The binder covers a surface of the Acinetobacter very short patch repair endonuclease that takes in a leucine-bearing helix, a helical patch with a tryptophan and an aspartate, a loop rich in charged and aromatic residues, and the C-terminal strand. The binder itself is a helical miniprotein of 88 residues.

Target sequence: MSAKAKKAEKKPLTRSENMAAIHSKNTKPEIRIRKALHHLGYRYRLHDKGLAGKPDIVLKKYNTVIFVHGCFWHRHDCKYFHWPKSNLDYWQPKILKNVERDTAHTLQLLQAGWKVCIWWECATRNTADFEWSLMHFQKWLLDADNKSLEL

Starting binder: GELSPLEQLKRQLAVGKARGFLNALIYKSPSPEDKRWLLENKEQIIEKIADLSEEEQEEYRKIIRLVYGPSTPEEVREAVRRLRKLVQ

Predicted structure:
């Protein structure tokens, strides 16, 4: 596809389209996490479409997947989540459906023997908290008994 | 123990969520006494969190909200205080 064709199709996104783009690949939190993992020497695959929920990061050596969740779209119980002031009838069912899907995918992956980490966007904002989260993730990777983690 | 395979997986997920929260709470707690209580009772607290009623889960969500994201030392101490009451 040429650059001119992409330019011709580019128009302003609606609020709904902008909010949906939060779930696209290569988000800022995702990039921060994978760069940190790369710096630490981990090898990983990205956006594995063959696994339930298409995990953002897969560490095969550790039989581990990571979902990097935006706090709005995936309804995190943190200070950054707020229900939208407008178009609630549009957003609430979509967000709650995402939560239901997230749970189902995590259960499928656990049942298939994977370790599953949910890494929330808010854990990547503050550098000190992010560095602690990385250290905790590394310890958890080696834990054979605890198969799920949220950061 | 006697849980179905699906119930075991759901409990495993709930335990993982609770463990992540408690680890964050321990990290953020400014009080040595609060850190000690959390560390000494971690597994018991996790088990009780995994068994909360729907009404108790609403209180738990409010506690989580005090800790996840930006939090003040006062908010973190309040979260520990409310958690102690919740898991009695």

All structures and binding changes here are computed predictions, with nothing measured in the lab. Each round tests an edit against the parent sequence, the best design so far, and the edit is carried forward only if it improves on that parent.

## Round 1: K28H

Binder K28, in helix 1, forms a salt bridge with target D129. What happens when histidine takes its place?

Result: The modelled interaction gets much weaker, and K28 stays. H28 only grazes D129, probably because histidine is too short and too seldom charged to replace lysine beside a carboxylate.

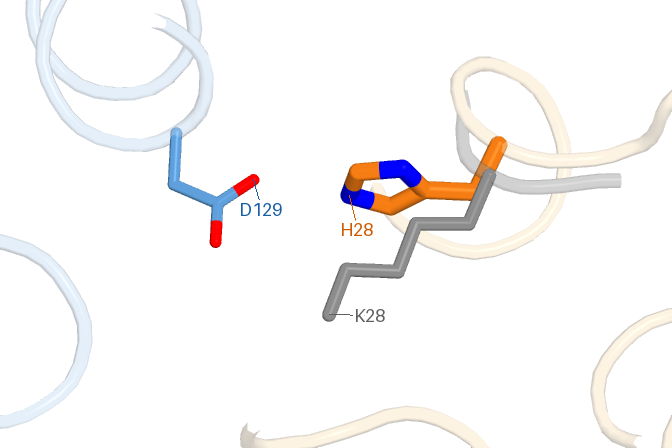
K28H beside target D129, with the old side chain in gray, the new one in orange and the target in blue. Dashes in these pictures mark polar contacts in a single prediction; the description keeps to bonds found in a majority of the models.

## Round 2: N23E

In helix 1, binder N23 rests against target W132 and H136 and hydrogen bonds to the latter. How does glutamate compare?

Result: N23E outperforms the parent sequence in silico and is carried forward. E23 touches both rings but loses the hydrogen bond. The contacts do not explain the gain, though a negative charge may suit the neighbourhood of H136.

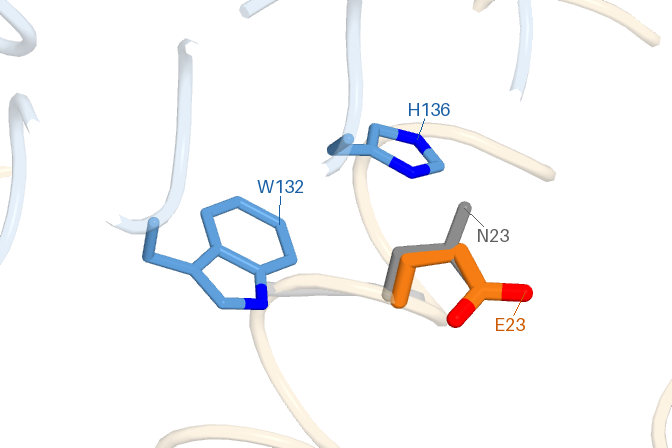
N23E with target W132 and H136.

## Round 3: Y27M

Binder Y27, also in helix 1, hydrogen bonds to target D129 and lies against W132. What does methionine do here?

Result: The variant underperforms in silico. M27 still reaches W132 but has no hydroxyl to offer D129, so the missing hydrogen bond, and perhaps the missing ring, is the likely cost.

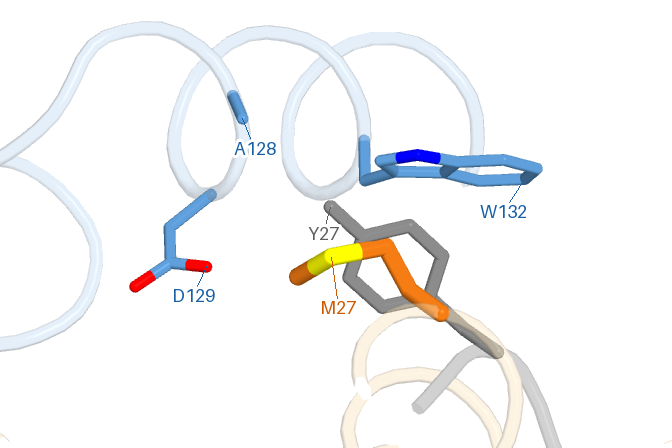
Y27M with target A128, D129 and W132.

## Round 4: L13H

Earlier in helix 1, binder L13 sits against target T106 and L107. What follows from a more polar histidine?

Result: The modelled interaction holds steady, so L13 stays. H13 touches target T106 and L110 and hydrogen bonds to S148, while binder L9 picks up target L107. Binder Q12 and R19, however, lose target K147 and N146 respectively, and the gains and losses may cancel.

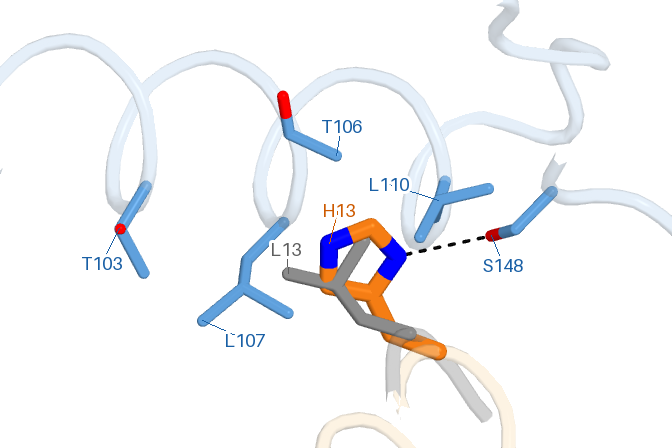
L13H with target T106, L107, L110 and S148.

## Round 5: I64R

Binder I64, in helix 3, leans on D77 in the target's loop. How does arginine fare there?

Result: The modelled interaction gets stronger, and I64R joins N23E in the parent sequence. R64 forms salt bridges with target D77 and E150. A long, positive side chain appears to suit this acidic spot better than a hydrocarbon, linking the loop to the strand.

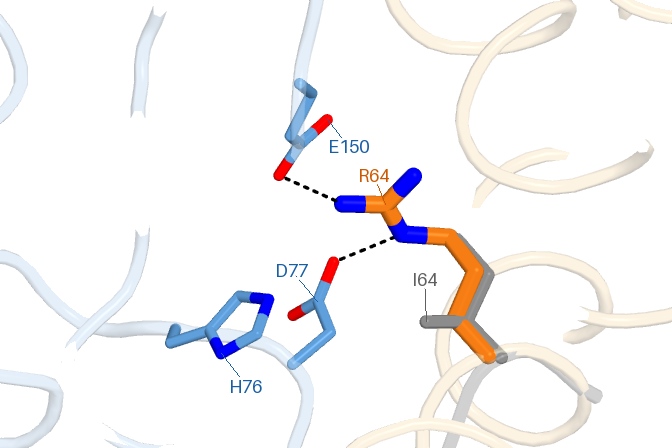
I64R with target H76, D77 and E150.

## Round 6: E23K

Binder E23 lies against target W132 and H136. What is the effect of reversing its charge?

Result: E23K underperforms in silico. Lysine touches the same rings, which suggests that charge matters here beyond simple contact.

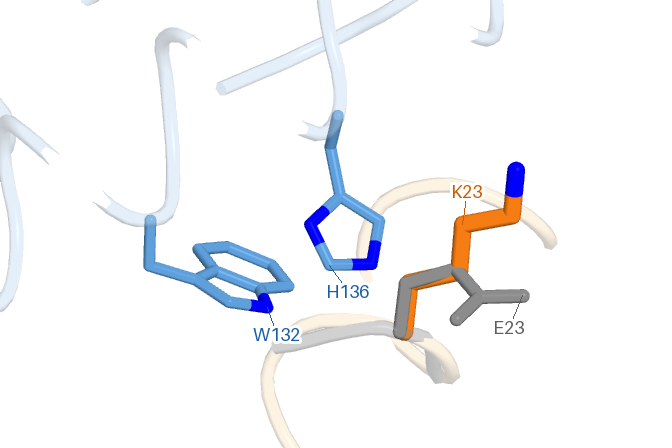
E23K with target W132 and H136.

## Round 7: E23D

What if binder E23, against target W132 and H136, keeps its charge but shortens to aspartate?

Result: The two perform about equally in silico, and E23 stays. D23 keeps both contacts and adds a hydrogen bond to H136. Asparagine makes that bond too, so negative charge looks like the better explanation for this position's preferences.

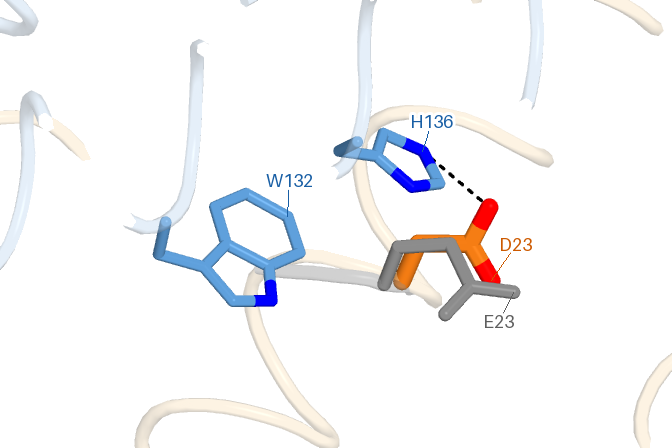
E23D with target W132 and H136.

## Round 8: K28Q

In the current parent's model, binder K28 only brushes target D129. How does neutral glutamine compare?

Result: The modelled interaction gets weaker. Q28 has no consistent target contact, although binder Y68 gains a backbone hydrogen bond with target K79. Together with K28H, this suggests that lysine's attraction to D129 helps even without a close salt bridge.

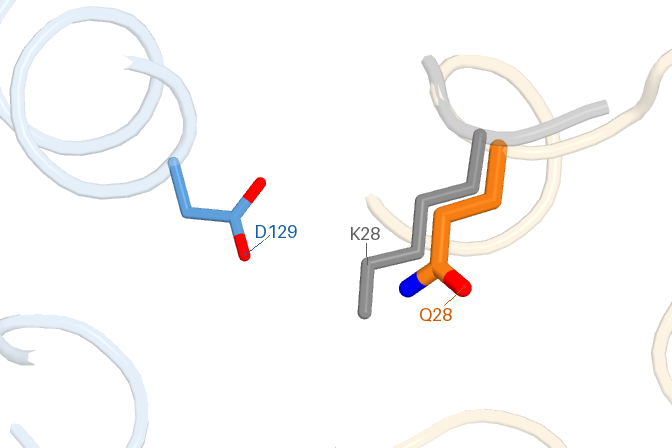
K28Q with target D129.

## Round 9: G20V

Binder G20, in helix 1, makes only glancing contact with L149 and E150 on the target's strand. What does adding a valine side chain do?

Result: The variant underperforms by a wide margin in silico. V20 contacts target H136 and L149, binder K17 gains a salt bridge to target E150, and binder E23 hydrogen bonds to H136. Yet E23 leaves target W132, and binder Y27 loses its hold on target D129. The branched side chain may wedge helix 1 out of position.

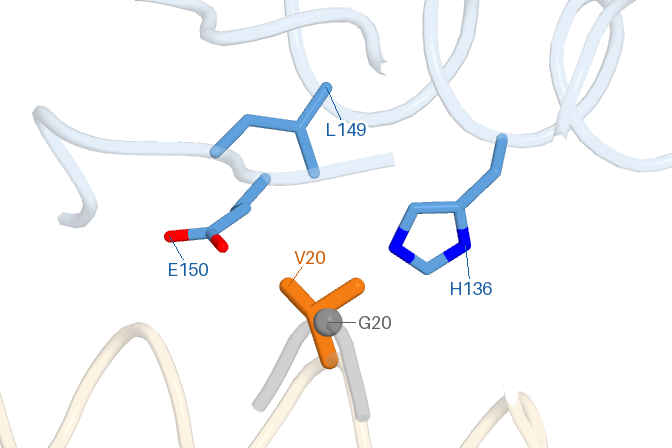
G20V with target H136, L149 and E150.

## Round 10: R61Q

Binder R61, in helix 3, rests on target D77. What happens when glutamine removes its charge?

Result: Little changes in silico, and R61 stays. Q61 also rests on D77, so this contact seems not to depend on a positive charge.

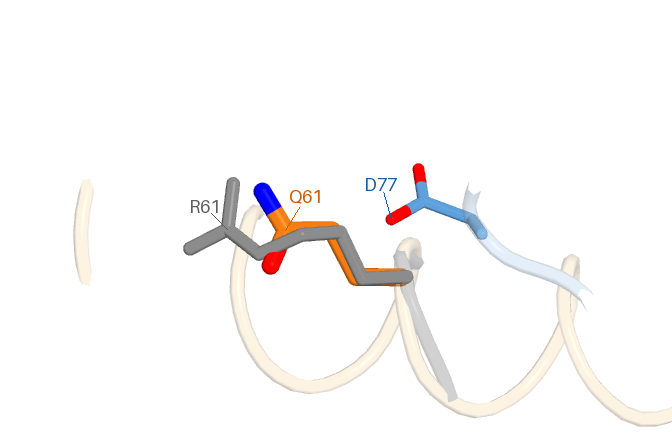
R61Q with target D77.

## Round 11: A24L

Binder A24, in helix 1, touches target W132. How does a larger hydrophobic residue perform?

Result: The modelled interaction is about as strong as before, so A24 remains. L24 touches W132, while binder Y27 loses its hydrogen bond and contact with target D129. Any benefit from the extra bulk may be offset by that loss.

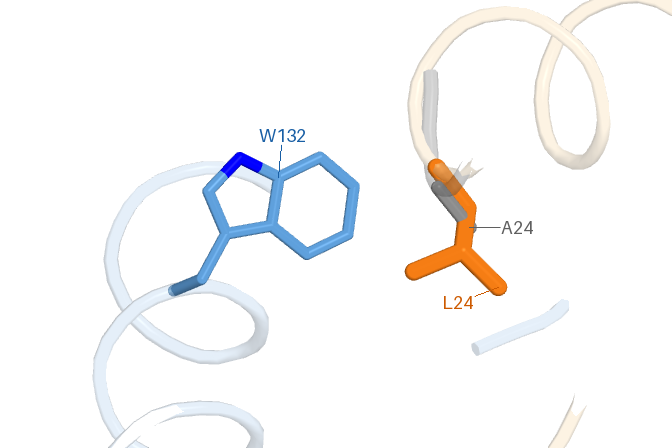
A24L with target W132.

## Round 12: Y27P

Binder Y27 lies against target D129 and W132, hydrogen bonding to the aspartate. What does proline do in its place?

Result: The modelled interaction gets far weaker. P27 touches W132 but loses D129. Binder E23 and A24 stop packing against W132, though E23 gains a backbone hydrogen bond to it. Proline lacks the amide hydrogen that a helix uses, so distortion probably adds to the loss seen with methionine.

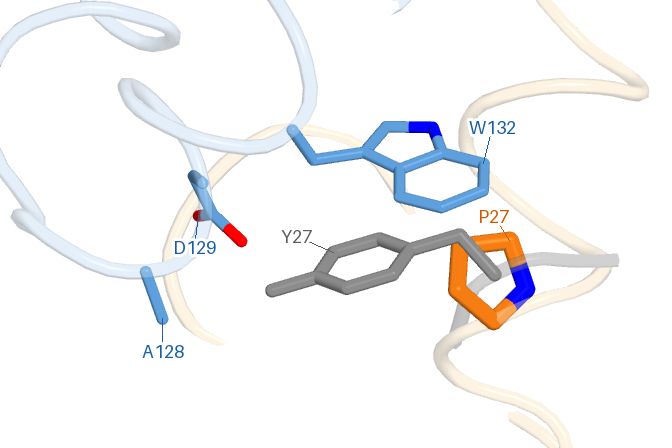
Y27P with target A128, D129 and W132.

## Round 13: Y68T

Binder Y68, in a loop, nestles against target H76 and C78. How does the smaller threonine compare?

Result: Y68T underperforms heavily in silico. T68 keeps only C78, and other contacts fall away: binder L13 with target L107, binder Y27's packing with target D129, and binder R65 with target K79. The large ring may help seat the whole binder.

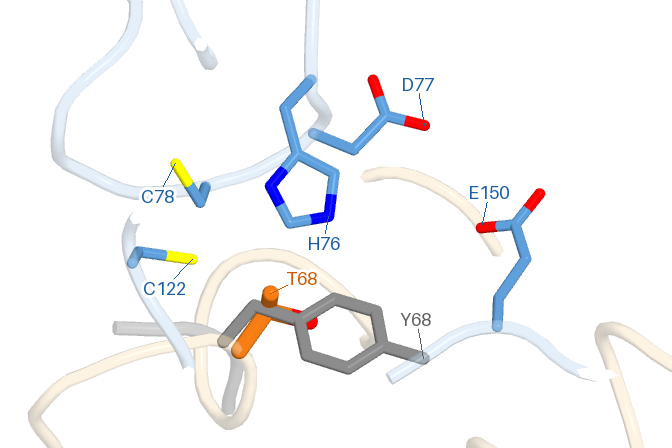
Y68T with target H76, D77, C78, C122 and E150.

## Round 14: G20S

Binder G20 scarcely reaches target L149 and E150. What happens with serine?

Result: The modelled interaction gets stronger, and the parent sequence becomes G20S/N23E/I64R. S20 rests against E150 and hydrogen bonds to its backbone. Serine seems small enough to fit where valine does not, while adding a polar group that glycine lacks.

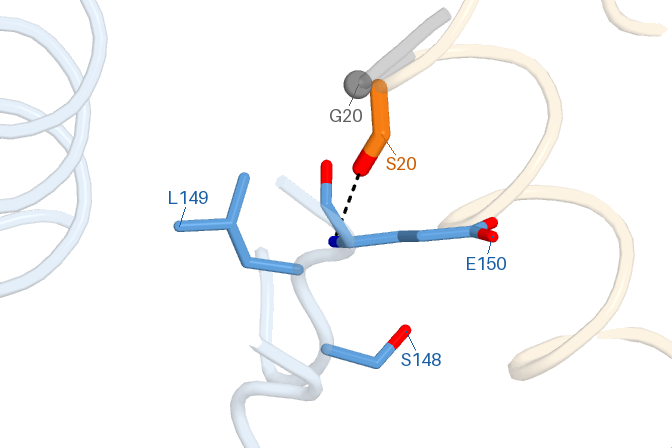
G20S with target S148, L149 and E150.

## Round 15: E75D

Binder E75, in helix 4, forms a salt bridge with target K79. What does shortening it do?

Result: The variant roughly matches its parent in silico, and E75 stays. D75 keeps the salt bridge, and binder P70 gains contact with K79. The flexible lysine can probably meet either acid.

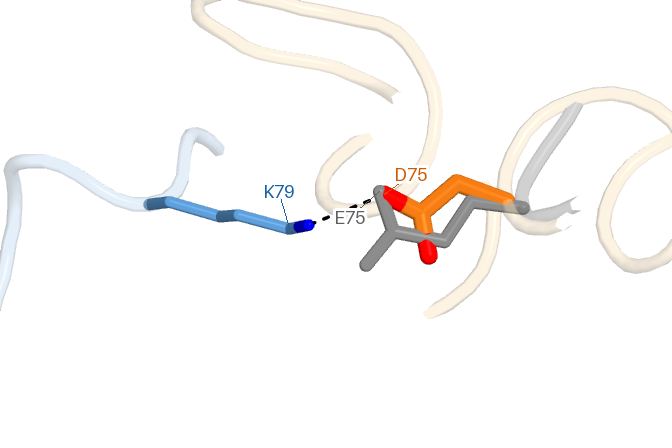
E75D with target K79.

## Round 16: A24R

Binder A24 sets its methyl group against target W132. How does a long, charged arginine fare?

Result: The modelled interaction is essentially unchanged, so the edit is dropped. R24 keeps W132 and hydrogen bonds to target S133. Binder R65 gains a backbone hydrogen bond with target D77, and binder Y68 reaches target E150. Binder L9 and Y27 lose packing with target L107 and D129 respectively, which may balance those gains.

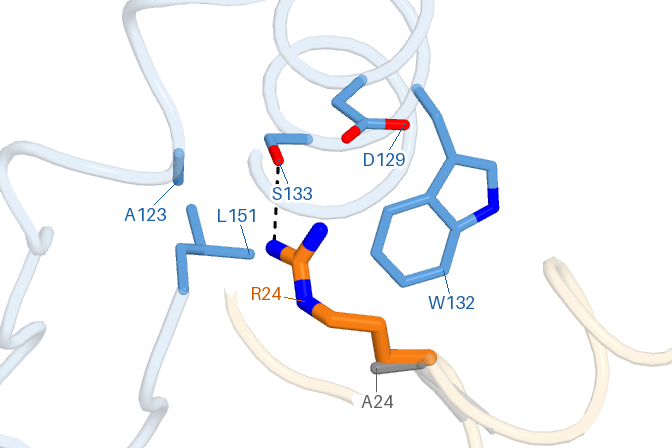
A24R with target D129, W132 and S133.

## Round 17: A24Y

What if binder A24, next to target W132, becomes an aromatic tyrosine?

Result: A24Y comes out about level in silico, and alanine stays. Y24 touches W132 and hydrogen bonds to target D129, while binder Y68 gains a backbone hydrogen bond with target K79. The contacts do not explain why these additions bring no advantage.

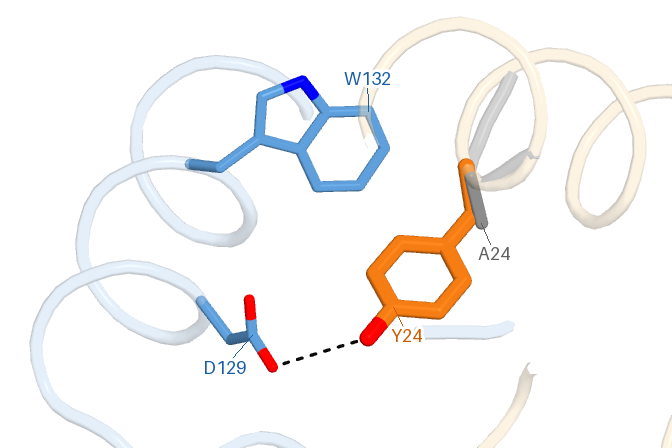
A24Y with target D129 and W132.

## What the predictions favor

The best design of the series, G20S/N23E/I64R, far outperforms the starting binder in silico, and its interface is predicted with confidence.

Final binder: GELSPLEQLKRQLAVGKARSFLEALIYKSPSPEDKRWLLENKEQIIEKIADLSEEEQEEYRKIRRLVYGPSTPEEVREAVRRLRKLVQ

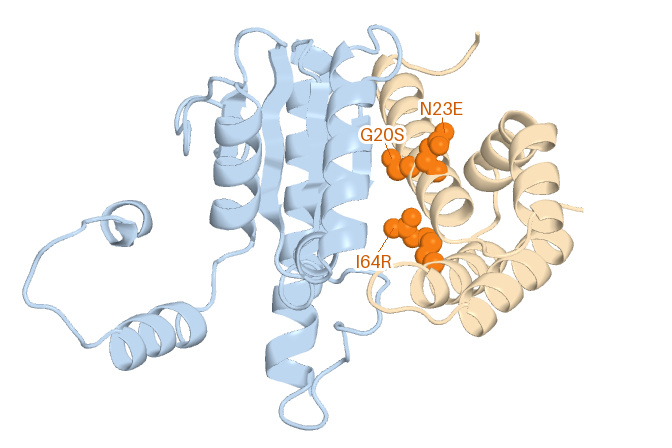
The final complex, with the target in pale blue, the binder in pale orange and the side chains of G20S/N23E/I64R as orange spheres.

Along binder helix 1, the predictions favor a small hydrogen-bonding serine at 20 for the backbone of target E150, and an acid at 23 beside target W132 and H136. They favor tyrosine at 27, spanning target W132 and D129, and lysine at 28 near that aspartate. Binder L9, K10 and L13 cover the target helix around L107, with histidine tolerated at 13.

At the target's loop, they favor binder arginine at 64, bridging target D77 and E150, and tyrosine at 68 against target H76 and C78. Binder R65 and P70 also hydrogen bond to this loop, though neither is varied here. There is more freedom at binder position 75, where either acid pairs with target K79, at 61, which accepts glutamine, and at 24, where larger residues bring no net gain.

The predictions argue most strongly against valine at binder position 20, proline at 27, histidine at 28 and threonine at 68. They also disfavor lysine at 23, methionine at 27 and glutamine at 28. The pattern suggests keeping both tyrosines, matching the target's charges and avoiding branched bulk where helix 1 passes the strand.